# Fitting an antibody to an archaeal ferredoxin

An aspartate sits on a helix of our target, with a glutamate one turn along and nonpolar side chains close by. The target is a ferredoxin from a Candidatus Woesearchaeota archaeon, and the binder is an antibody Fv. All structures and binding effects here are predicted by computation, with none measured at the bench.

Target: MTEHEHEAVQQPVQGQKPEHKEESAPVAGKRYKVIFERPGCIGAAACAAVAPQFWEIVSDGKADLTGAKRLQNNEIHELEIDEKDLAVMKDAAEACPVTVIHIEDKKTGKRII

Starting binder: VH: QVQLTESGPGLVAPSQSLSITCTVSGFSDTDHRVHWVRQPPGKGLEWLVVILYSGSAFYNSALKSRLSISKDNSKSQVFLKMNSLQTDDTAMYYCARDSHLLYWGQGTTLTVSS VL: DIELTQSPATLSVTPGDSVSLSCRASQSIYKVLHWYQQKSHESPRLLIKYASELESGIPSRFSGSGSGTDFTLSINSVETEDFGMYFCQQNLTLSLTFGGGTKLEIK

Folding the sequences together gives this model.
């Protein structure tokens, strides 16, 4: 894709709060945490095909996780989800050919995928 | 130990529909997807469809209009339907598991003939 | 759709020979390429995953290499049980494809 570069350059965010795109609200009580390692994304779009409510391929050719907290200068996306979304998010993680989507069970502390 | 077993009608007339079942025993904690793949006699492998953990499905684009897939988790079964059969749909039909197709059933033969 | 082209279509060899089978993708698939063996009247068996990772239980005379568009399966010192069909397969996208196959046969 092209030079849709606007946003990868949100680096001057010196504050504690990324300014970014919208912060994802902190969510207490949701059992699962989705972790997306964006630098490894090759833009295969399987995640967006499987779970378009959560994943979108954006102008730099990589995926964004909708509603996620964006950490480390947009390199890590984290989103907490509850049980009703686990199946579809697990599908997206399984479909990723480069294994950059992970899910942790916060109750047990274990990596599901 | 994951095992897959296909079952189907064997012989079907042209223009009718195929219904075949994959029964899955054993369980993989990390990948639950099931694929269907067919192989005409003496020819190569043709991927047909995958059904994912949640029930979402993705089809071979050339065959999409004739295929549907579903599953029944309580019976550990995956069902493939193919409409408007023709003689060139004659093939061995396999179900297989995982993204890199580690586990395969033994296949079930479909013959489409009048 | 991503096309996979295997060559040669048939390879006739004597046991003990070393051989290489080619698979070429119509666009980059990175290393998301897998190799299968199919013997007569059997289901396919996974040999190599992700271009070069040998599957558990597969003899070390099998190896894979390549990335992007050009991939190779190598068999060092072919044994009689190695004769059969070999297929490559990509799953970079949810529309999986197989190559047309290479038949390895005894000369």
């Amino acid at each position: 894709m092209t030079e849709h570069e606007h946003e990868a350059v949100q680096q001057p965010v010196q504050g504690q709060k990324p300014e970014h795109k919208e912060e994802s609200a902190p969510v207490a009580g949701k059992r699962y945490k989705v972790i997306f390692e964006r630098p490894g994304c090759i833009g295969a779009a399987a995640c967006a095909a499987v779970a378009p409510q959560f994943w979108e391929i954006v102008s730099d050719g990589k995926a964004d996780l909708t509603g996620a907290k964006r950490l480390q200068n947009n390199e890590i996306h984290e989103l907490e989800i509850d049980e009703k979304d686990l199946a579809v998010m697990k599908d997206a993680a399984e479909a990723c050919p480069v294994t950059v989507i992970h899910i942790e069970d916060k109750k047990t502390g274990k990596r599901i995928i | 130990q994951v095992q897959l077993t296909e079952s189907g009608p064997g012989l079907v007339a042209p223009s009718q529909s195929l219904s075949i079942t994959c029964t899955v025993s054993g369980f993989s904690d990390t990948d639950h997807r099931v694929h269907w793949v067919r192989q005409p006699p003496g020819k190569g492998l043709e991927w047909l469809v995958v059904i994912l953990y949640s029930g979402s499905a993705f089809y071979n684009s050339a065959l999409k209009s004739r295929l549907s897939i579903s599953k029944d988790n309580s019976k550990s079964q995956v069902f493939l339907k193919m409409n408007s059969l023709q003689t060139d749909d004659t093939a061995m039909y396999y179900c297989a598991r995982d993204s890199h197709l580690l586990y395969w059933g033994q296949g079930t033969t479909l013959t489409v003939s009048s | 759709d991503i096309e996979l082209t295997q060559s040669p279509a048939t390879l006739s060899v004597t046991p003990g020979d070393s051989v290489s089978l080619s698979c070429r993708a119509s666009q980059s698939i990175y290393k998301v390429l897998h190799w299968y063996q199919q013997k007569s009247h059997e289901s396919p068996r996974l040999l190599i995953k992700y271009a070069s990772e040998l599957e558990s239980g597969i003899p070390s005379r099998f190896s894979g290499s390549g990335s992007g568009t050009d991939f190779t399966l190598s068999i060092n010192s072919v044994e009689t049980e190695d004769f059969g069909m070999y297929f490559c397969q990509q799953n970079l996208t949810l529309s999986l494809t197989f190559g047309g196959g290479t038949k390895l046969e005894i000369k």

Numbering runs sequentially along each chain. Binder residues are marked heavy or light; the others, including that aspartate, D91, belong to the target. Each mutant is compared with the template, the best design so far.

## Heavy S to R at position 56

Problem: Where does this CDR-H2 mutant stand against the template in predicted binding?

Solution: Ahead, so it becomes the template. Serine only grazes D91, whereas arginine hydrogen-bonds to the backbone of V50. Its longer reach probably explains the gain.

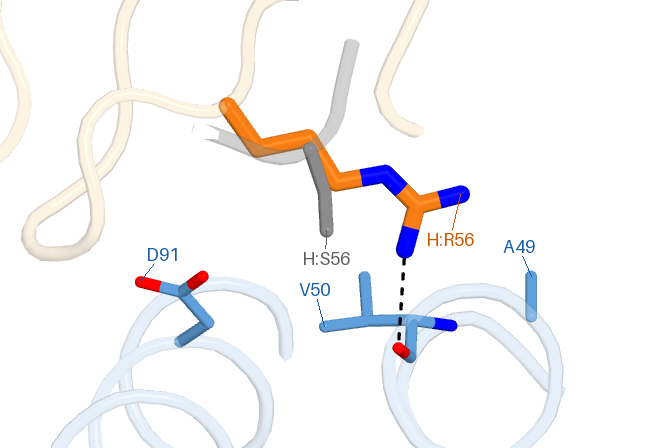
Heavy S to R at position 56 near A49, V50 and D91, with the old side chain gray, the new orange and target residues blue. These views use one predicted model apiece and draw its polar contacts as dashes; a bond that most other predictions lack is treated as absent in the text.

## Heavy S to F at position 54

Problem: True or false: this CDR-H2 mutant and the template are predicted to bind about equally.

Solution: False; it is predicted to bind far worse. Serine rests against A87 and hydrogen-bonds to D91 through both backbone and side chain. The mutant has no reliable pose, but phenylalanine lacks the hydroxyl and may be too bulky.

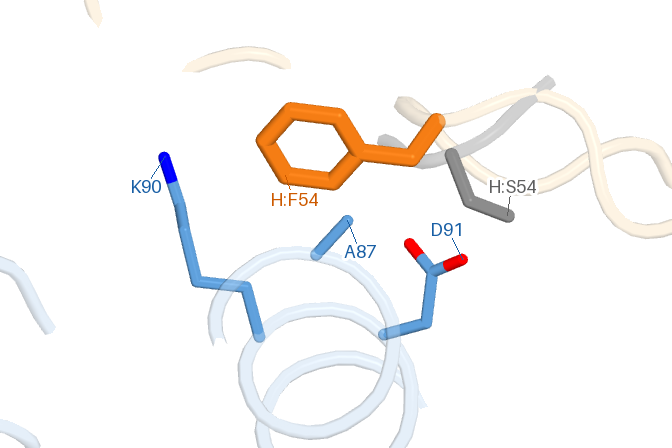
Heavy S to F at position 54, with A87, K90 and D91.

## Heavy R to W at position 33

Problem: Is this CDR-H1 mutant expected to bind more tightly than the template?

Solution: Yes, and we carry it forward. Arginine lies against E94 and bonds to its backbone. Tryptophan hydrogen-bonds to D91 and covers D91, E94 and A95, so a broad ring with a donor seems to suit this helix. The pose shifts: heavy Y53 gains D91 and E94, light L92 leaves A44, and heavy D98 nears the similarly charged E94.

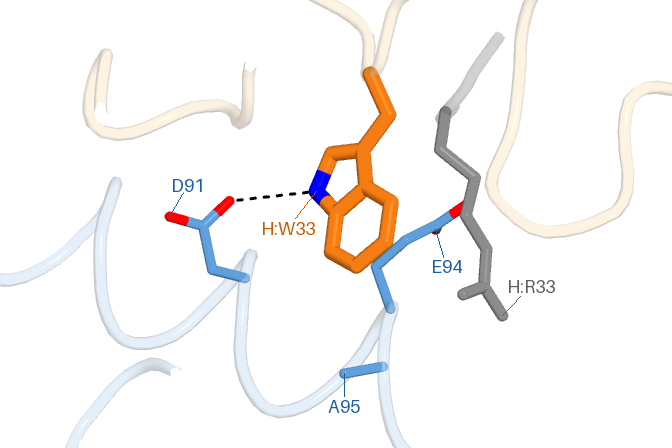
Heavy R to W at position 33, with D91, E94 and A95.

## Heavy L to I at position 52 and Y to N at 53; light Y to N at 50

Problem: Where do these CDR-H2 and CDR-L2 swaps leave predicted binding?

Solution: Far behind the template. Originally heavy L52 meets V50 and D91, heavy Y53 spans A87, K90, D91 and E94, and light Y50 skims P97. No trustworthy pose emerges for the mutant, and we cannot single out a culprit.

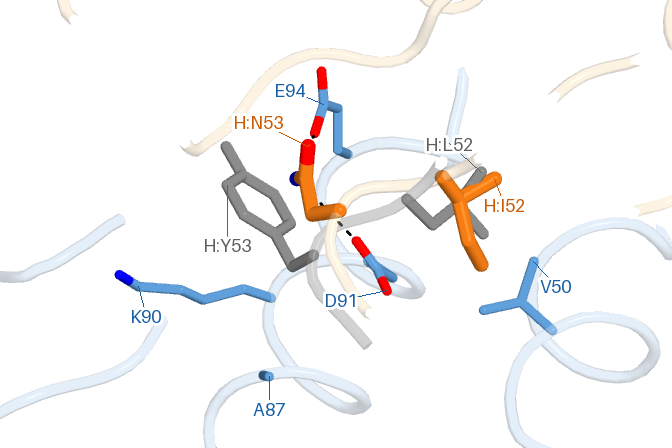
Heavy Y to N at position 53 and L to I at 52, with V50, A87, K90, D91 and E94.

## Heavy Y to F at position 53 and S to I at 99; light Y to E at 30

Problem: True or false: this triple mutant matches the template in modelled binding.

Solution: False; it fares far worse. Heavy F53 keeps its backbone bond to D91 but stops lying against D91 and E94. In CDR-H3, heavy I99 loses serine's hydrogen bonds to E94, while light E30 in CDR-L1 almost lets go of I42. Any of these losses could contribute.

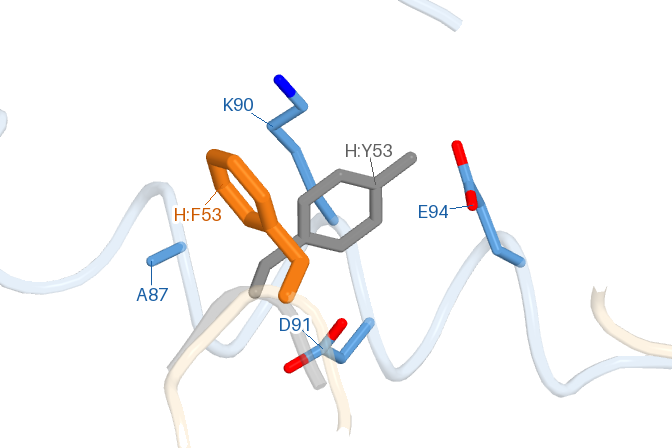
Heavy Y to F at position 53, with A87, K90, D91 and E94.

## Light V to I at position 32

Problem: Does this CDR-L1 swap tighten predicted binding?

Solution: No, it is essentially unchanged, and the template stays. Both side chains sit against P97, so the extra carbon apparently adds little.

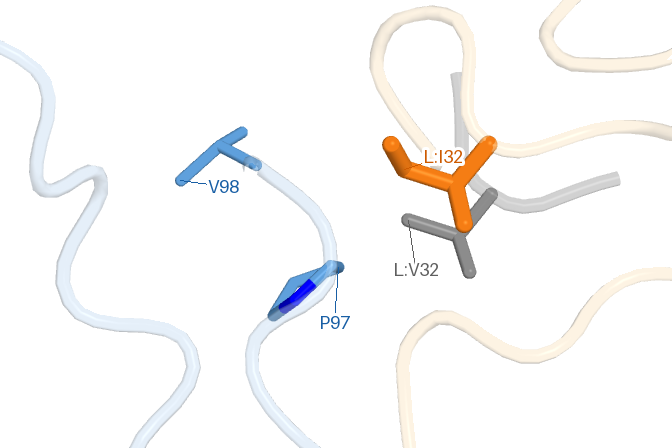
Light V to I at position 32, with P97 and V98.

## Light L to F at position 92

Problem: Where does this CDR-L3 mutant stand in computed binding?

Solution: Level with the template, which we keep. Leucine touches P97 and phenylalanine touches A44 instead, plausibly an even trade of nonpolar contacts.

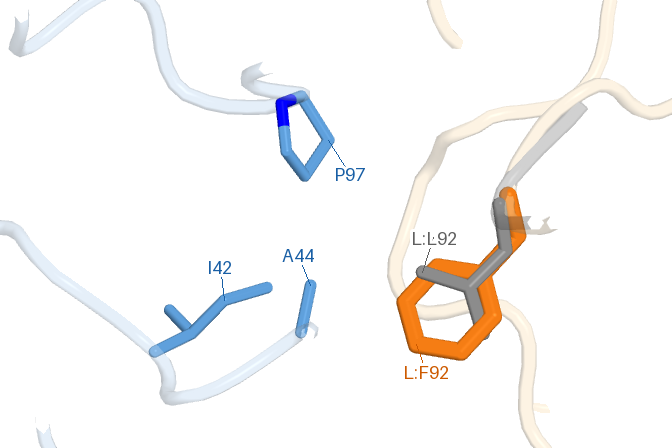
Light L to F at position 92, with I42, A44 and P97.

## Heavy L to V at position 52 and F to L at 58; light L to Q at 94

Problem: True or false: this mutant and the template should bind about equally in the model.

Solution: True, so the template stands. The smaller heavy residues loosen their hold on V50, but heavy W33 and R56 close onto it. Light Q94 trades a faint V50 contact for A95. These gains may offset the losses.

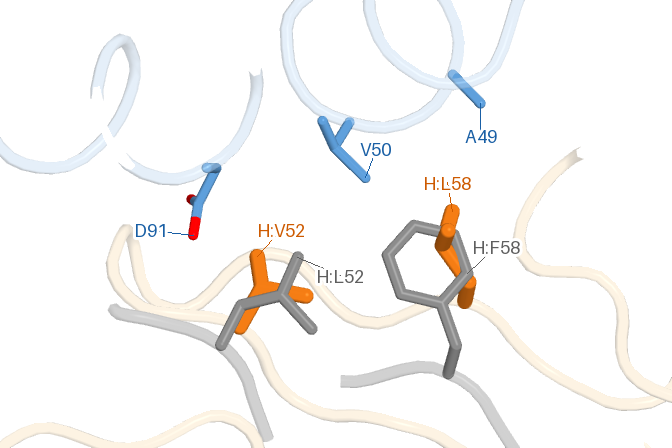
Heavy L to V at position 52 and F to L at 58, with A49, V50 and D91.

## Heavy S to T at position 99

Problem: Is this CDR-H3 mutant predicted to bind more tightly?

Solution: No, more weakly. Threonine still touches E94 but loses serine's hydrogen bonds, perhaps because its hydroxyl is poorly aimed in this setting. Heavy F58 also leaves V50. New contacts from heavy H100 to E94 and P97 apparently fail to compensate.

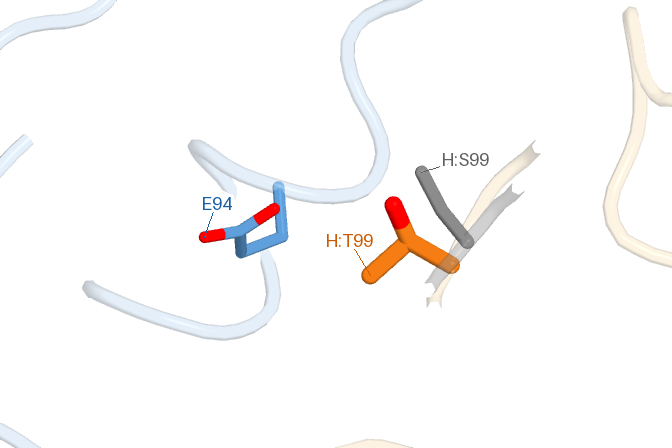
Heavy S to T at position 99, with E94.

## Heavy S to G at position 54

Problem: Where does this CDR-H2 mutant stand in predicted binding?

Solution: Behind the template. Glycine keeps the backbone bond to D91 but loses the hydroxyl's bond and the contact serine now makes with V88. Smallness alone seems insufficient.

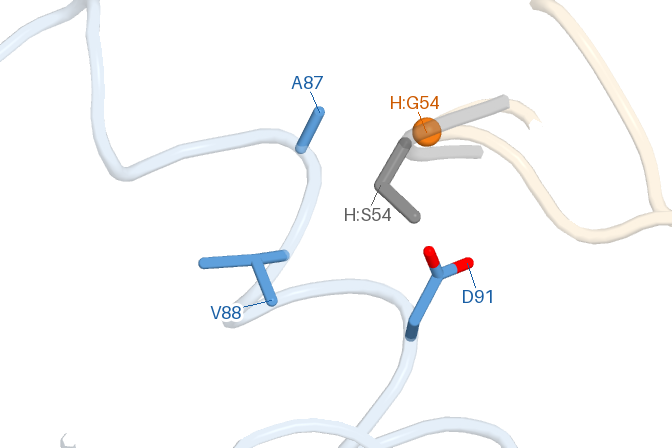
Heavy S to G at position 54, with A87, V88 and D91.

## Heavy S to Y at position 99

Problem: True or false: this CDR-H3 swap leaves predicted binding about the same.

Solution: False; it is worse. The pose moves, and of serine's contacts with E94 only the backbone bond survives. Tyrosine probably holds its hydroxyl too far out.

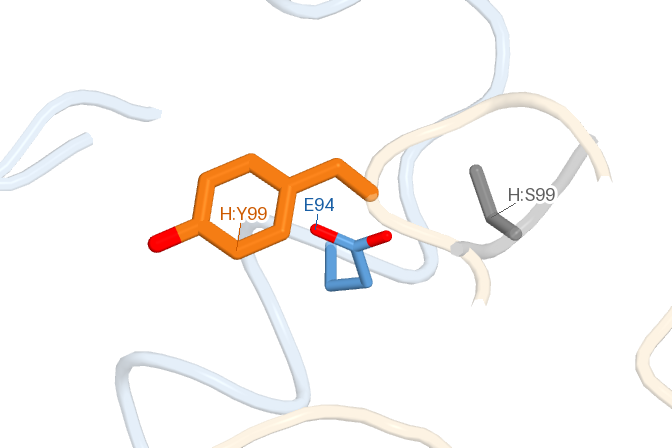
Heavy S to Y at position 99 beside E94, with the old binder laid onto the new pose.

## Heavy Y to R at position 53, D to G at 98 and S to T at 99

Problem: Is this triple mutant expected to bind more tightly?

Solution: No, about equally, and the template remains. Heavy R53 forms salt bridges with D91 and E94 but approaches the positive K90. Heavy G98 removes a negative charge near E94, and this time heavy T99 does hydrogen-bond to E94. Threonine's cost may therefore depend on its neighbors.

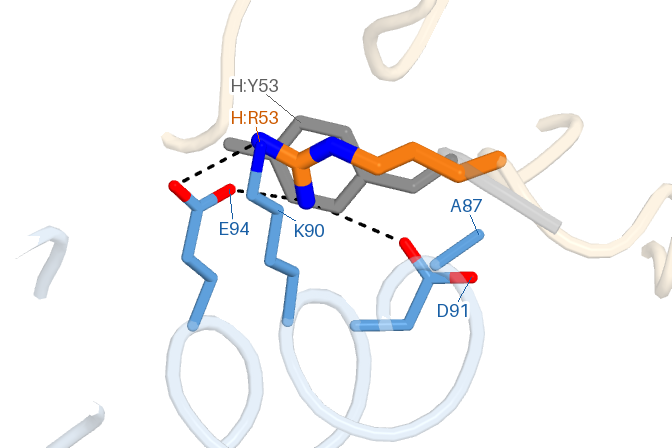
Heavy Y to R at position 53, with A87, K90, D91 and E94.

## Heavy W to R at position 33 and S to V at 54; light L to M at 92

Problem: Where does this combination stand in modelled binding?

Solution: Far behind the template. Both heavy positions lose their side-chain bonds to D91, and in the shifted pose heavy Y53 no longer lies against K90, D91 or E94. Light M92 trades P97 for I42 and A44. The weakened grip on D91 is a likely cause, though no swap is isolated.

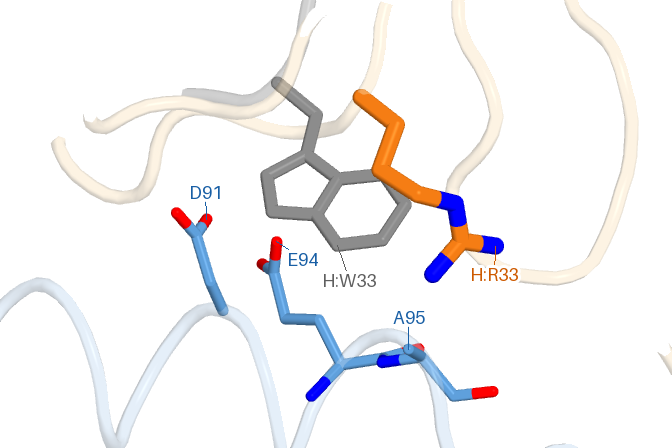
Heavy W to R at position 33, with D91, E94 and A95.

## Heavy Y to R at position 53

Problem: True or false: with this swap alone, predicted binding roughly equals the template's.

Solution: True, so we keep tyrosine. Arginine gives up A87 and forms salt bridges with D91 and E94, while heavy D31 pairs with K90. The cost of pulling charges out of water may cancel the benefit.

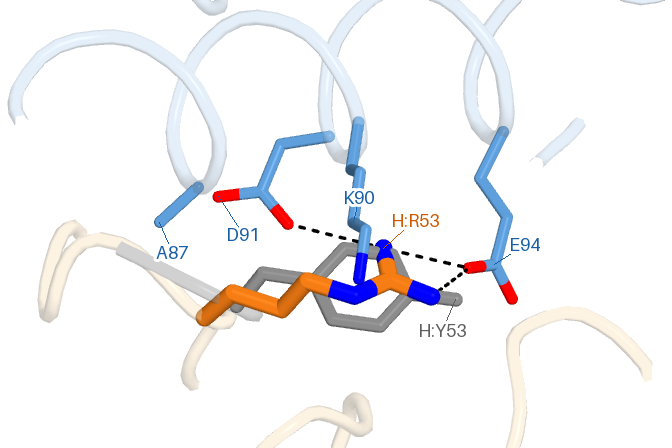
Heavy Y to R at position 53, with A87, K90, D91 and E94.

## Light Y to V at position 30

Problem: Does this CDR-L1 mutant bind more tightly in the model?

Solution: No, much the same, and the template stays. Valine meets I42 as tyrosine does, suggesting that nonpolar contact suffices without a ring.

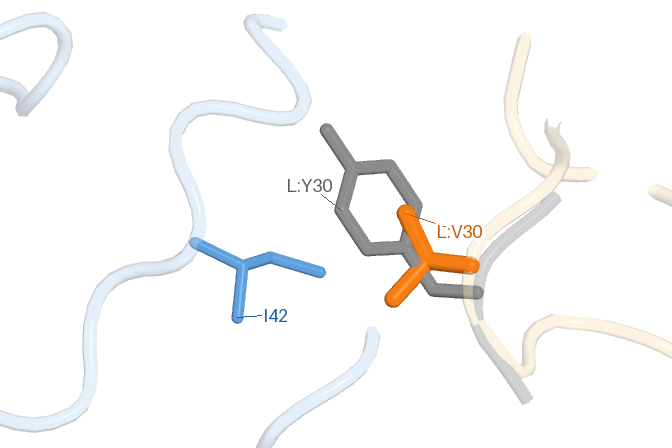
Light Y to V at position 30, with I42.

## Heavy S to I at position 54

Problem: Where does this CDR-H2 swap put predicted binding?

Solution: Far behind the template's. Isoleucine touches A87, V88 and D91 but cannot replace the hydroxyl's bond. Heavy Y53 also loses E94, and heavy S99 its backbone bond there, suggesting that bulk disturbs the neighbors.

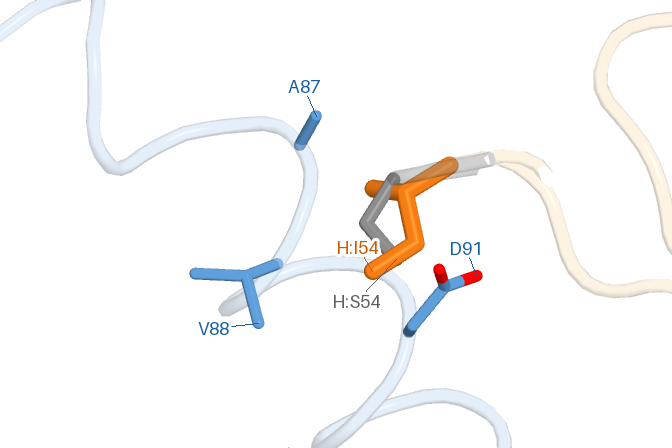
Heavy S to I at position 54, with A87, V88 and D91.

## Heavy Y to M at position 53; light N to R at 91 and L to F at 92

Problem: True or false: this mutant and the template are predicted to bind about equally.

Solution: False; it is predicted to bind better and becomes the template. Light N91 has no lasting contact, whereas light R91 hydrogen-bonds to the backbones of E94 and A95. Light F92 covers I42, A44 and P97. Heavy M53 retains K90 and D91 while releasing A87 and E94, and in the shifted pose heavy D31 pairs with K90. The phenylalanine swap was neutral alone, so the gain presumably needs at least one companion.

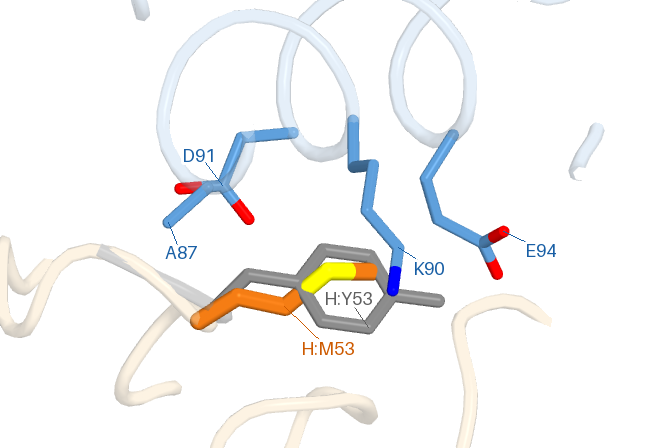
Heavy Y to M at position 53, with A87, K90, D91 and E94.

## What this target wants

The best design carries heavy W33, M53 and R56 with light R91 and F92. It is predicted to bind far better than the start, with a confidently modelled interface.

Final binder: VH: QVQLTESGPGLVAPSQSLSITCTVSGFSDTDHWVHWVRQPPGKGLEWLVVILMSGRAFYNSALKSRLSISKDNSKSQVFLKMNSLQTDDTAMYYCARDSHLLYWGQGTTLTVSS VL: DIELTQSPATLSVTPGDSVSLSCRASQSIYKVLHWYQQKSHESPRLLIKYASELESGIPSRFSGSGSGTDFTLSINSVETEDFGMYFCQQRFTLSLTFGGGTKLEIK

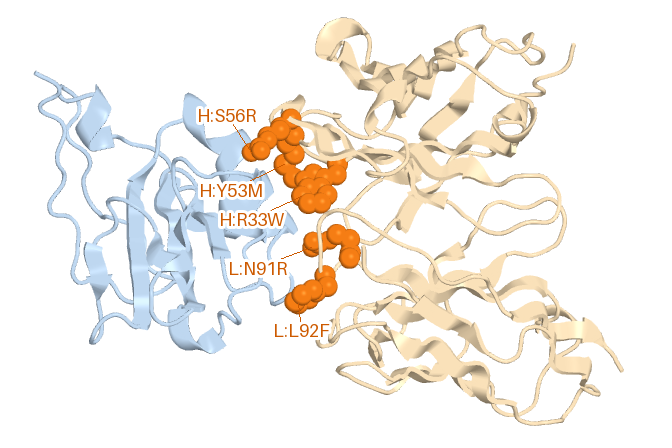
The final complex, with the target pale blue, the binder pale orange and side chains that differ from the start as orange spheres.

The predictions favor hydrogen bonds to D91 and E94, supplied by tryptophan at heavy 33 and small serines at heavy 54 and 99. They favor arginine reaching target backbone from heavy 56, and possibly from light 91, which was tried only in combination. Nonpolar side chains at heavy 52 and 58 cover V50, and those at light 30, 32 and 92 cover I42, A44 and P97, with some freedom of size. Heavy 53 accepts long or aromatic side chains, though salt bridges there bring no predicted gain.

Avoid replacing heavy S54, whether with something larger or smaller, and avoid swaps at heavy 99 that give up the side-chain bond to E94.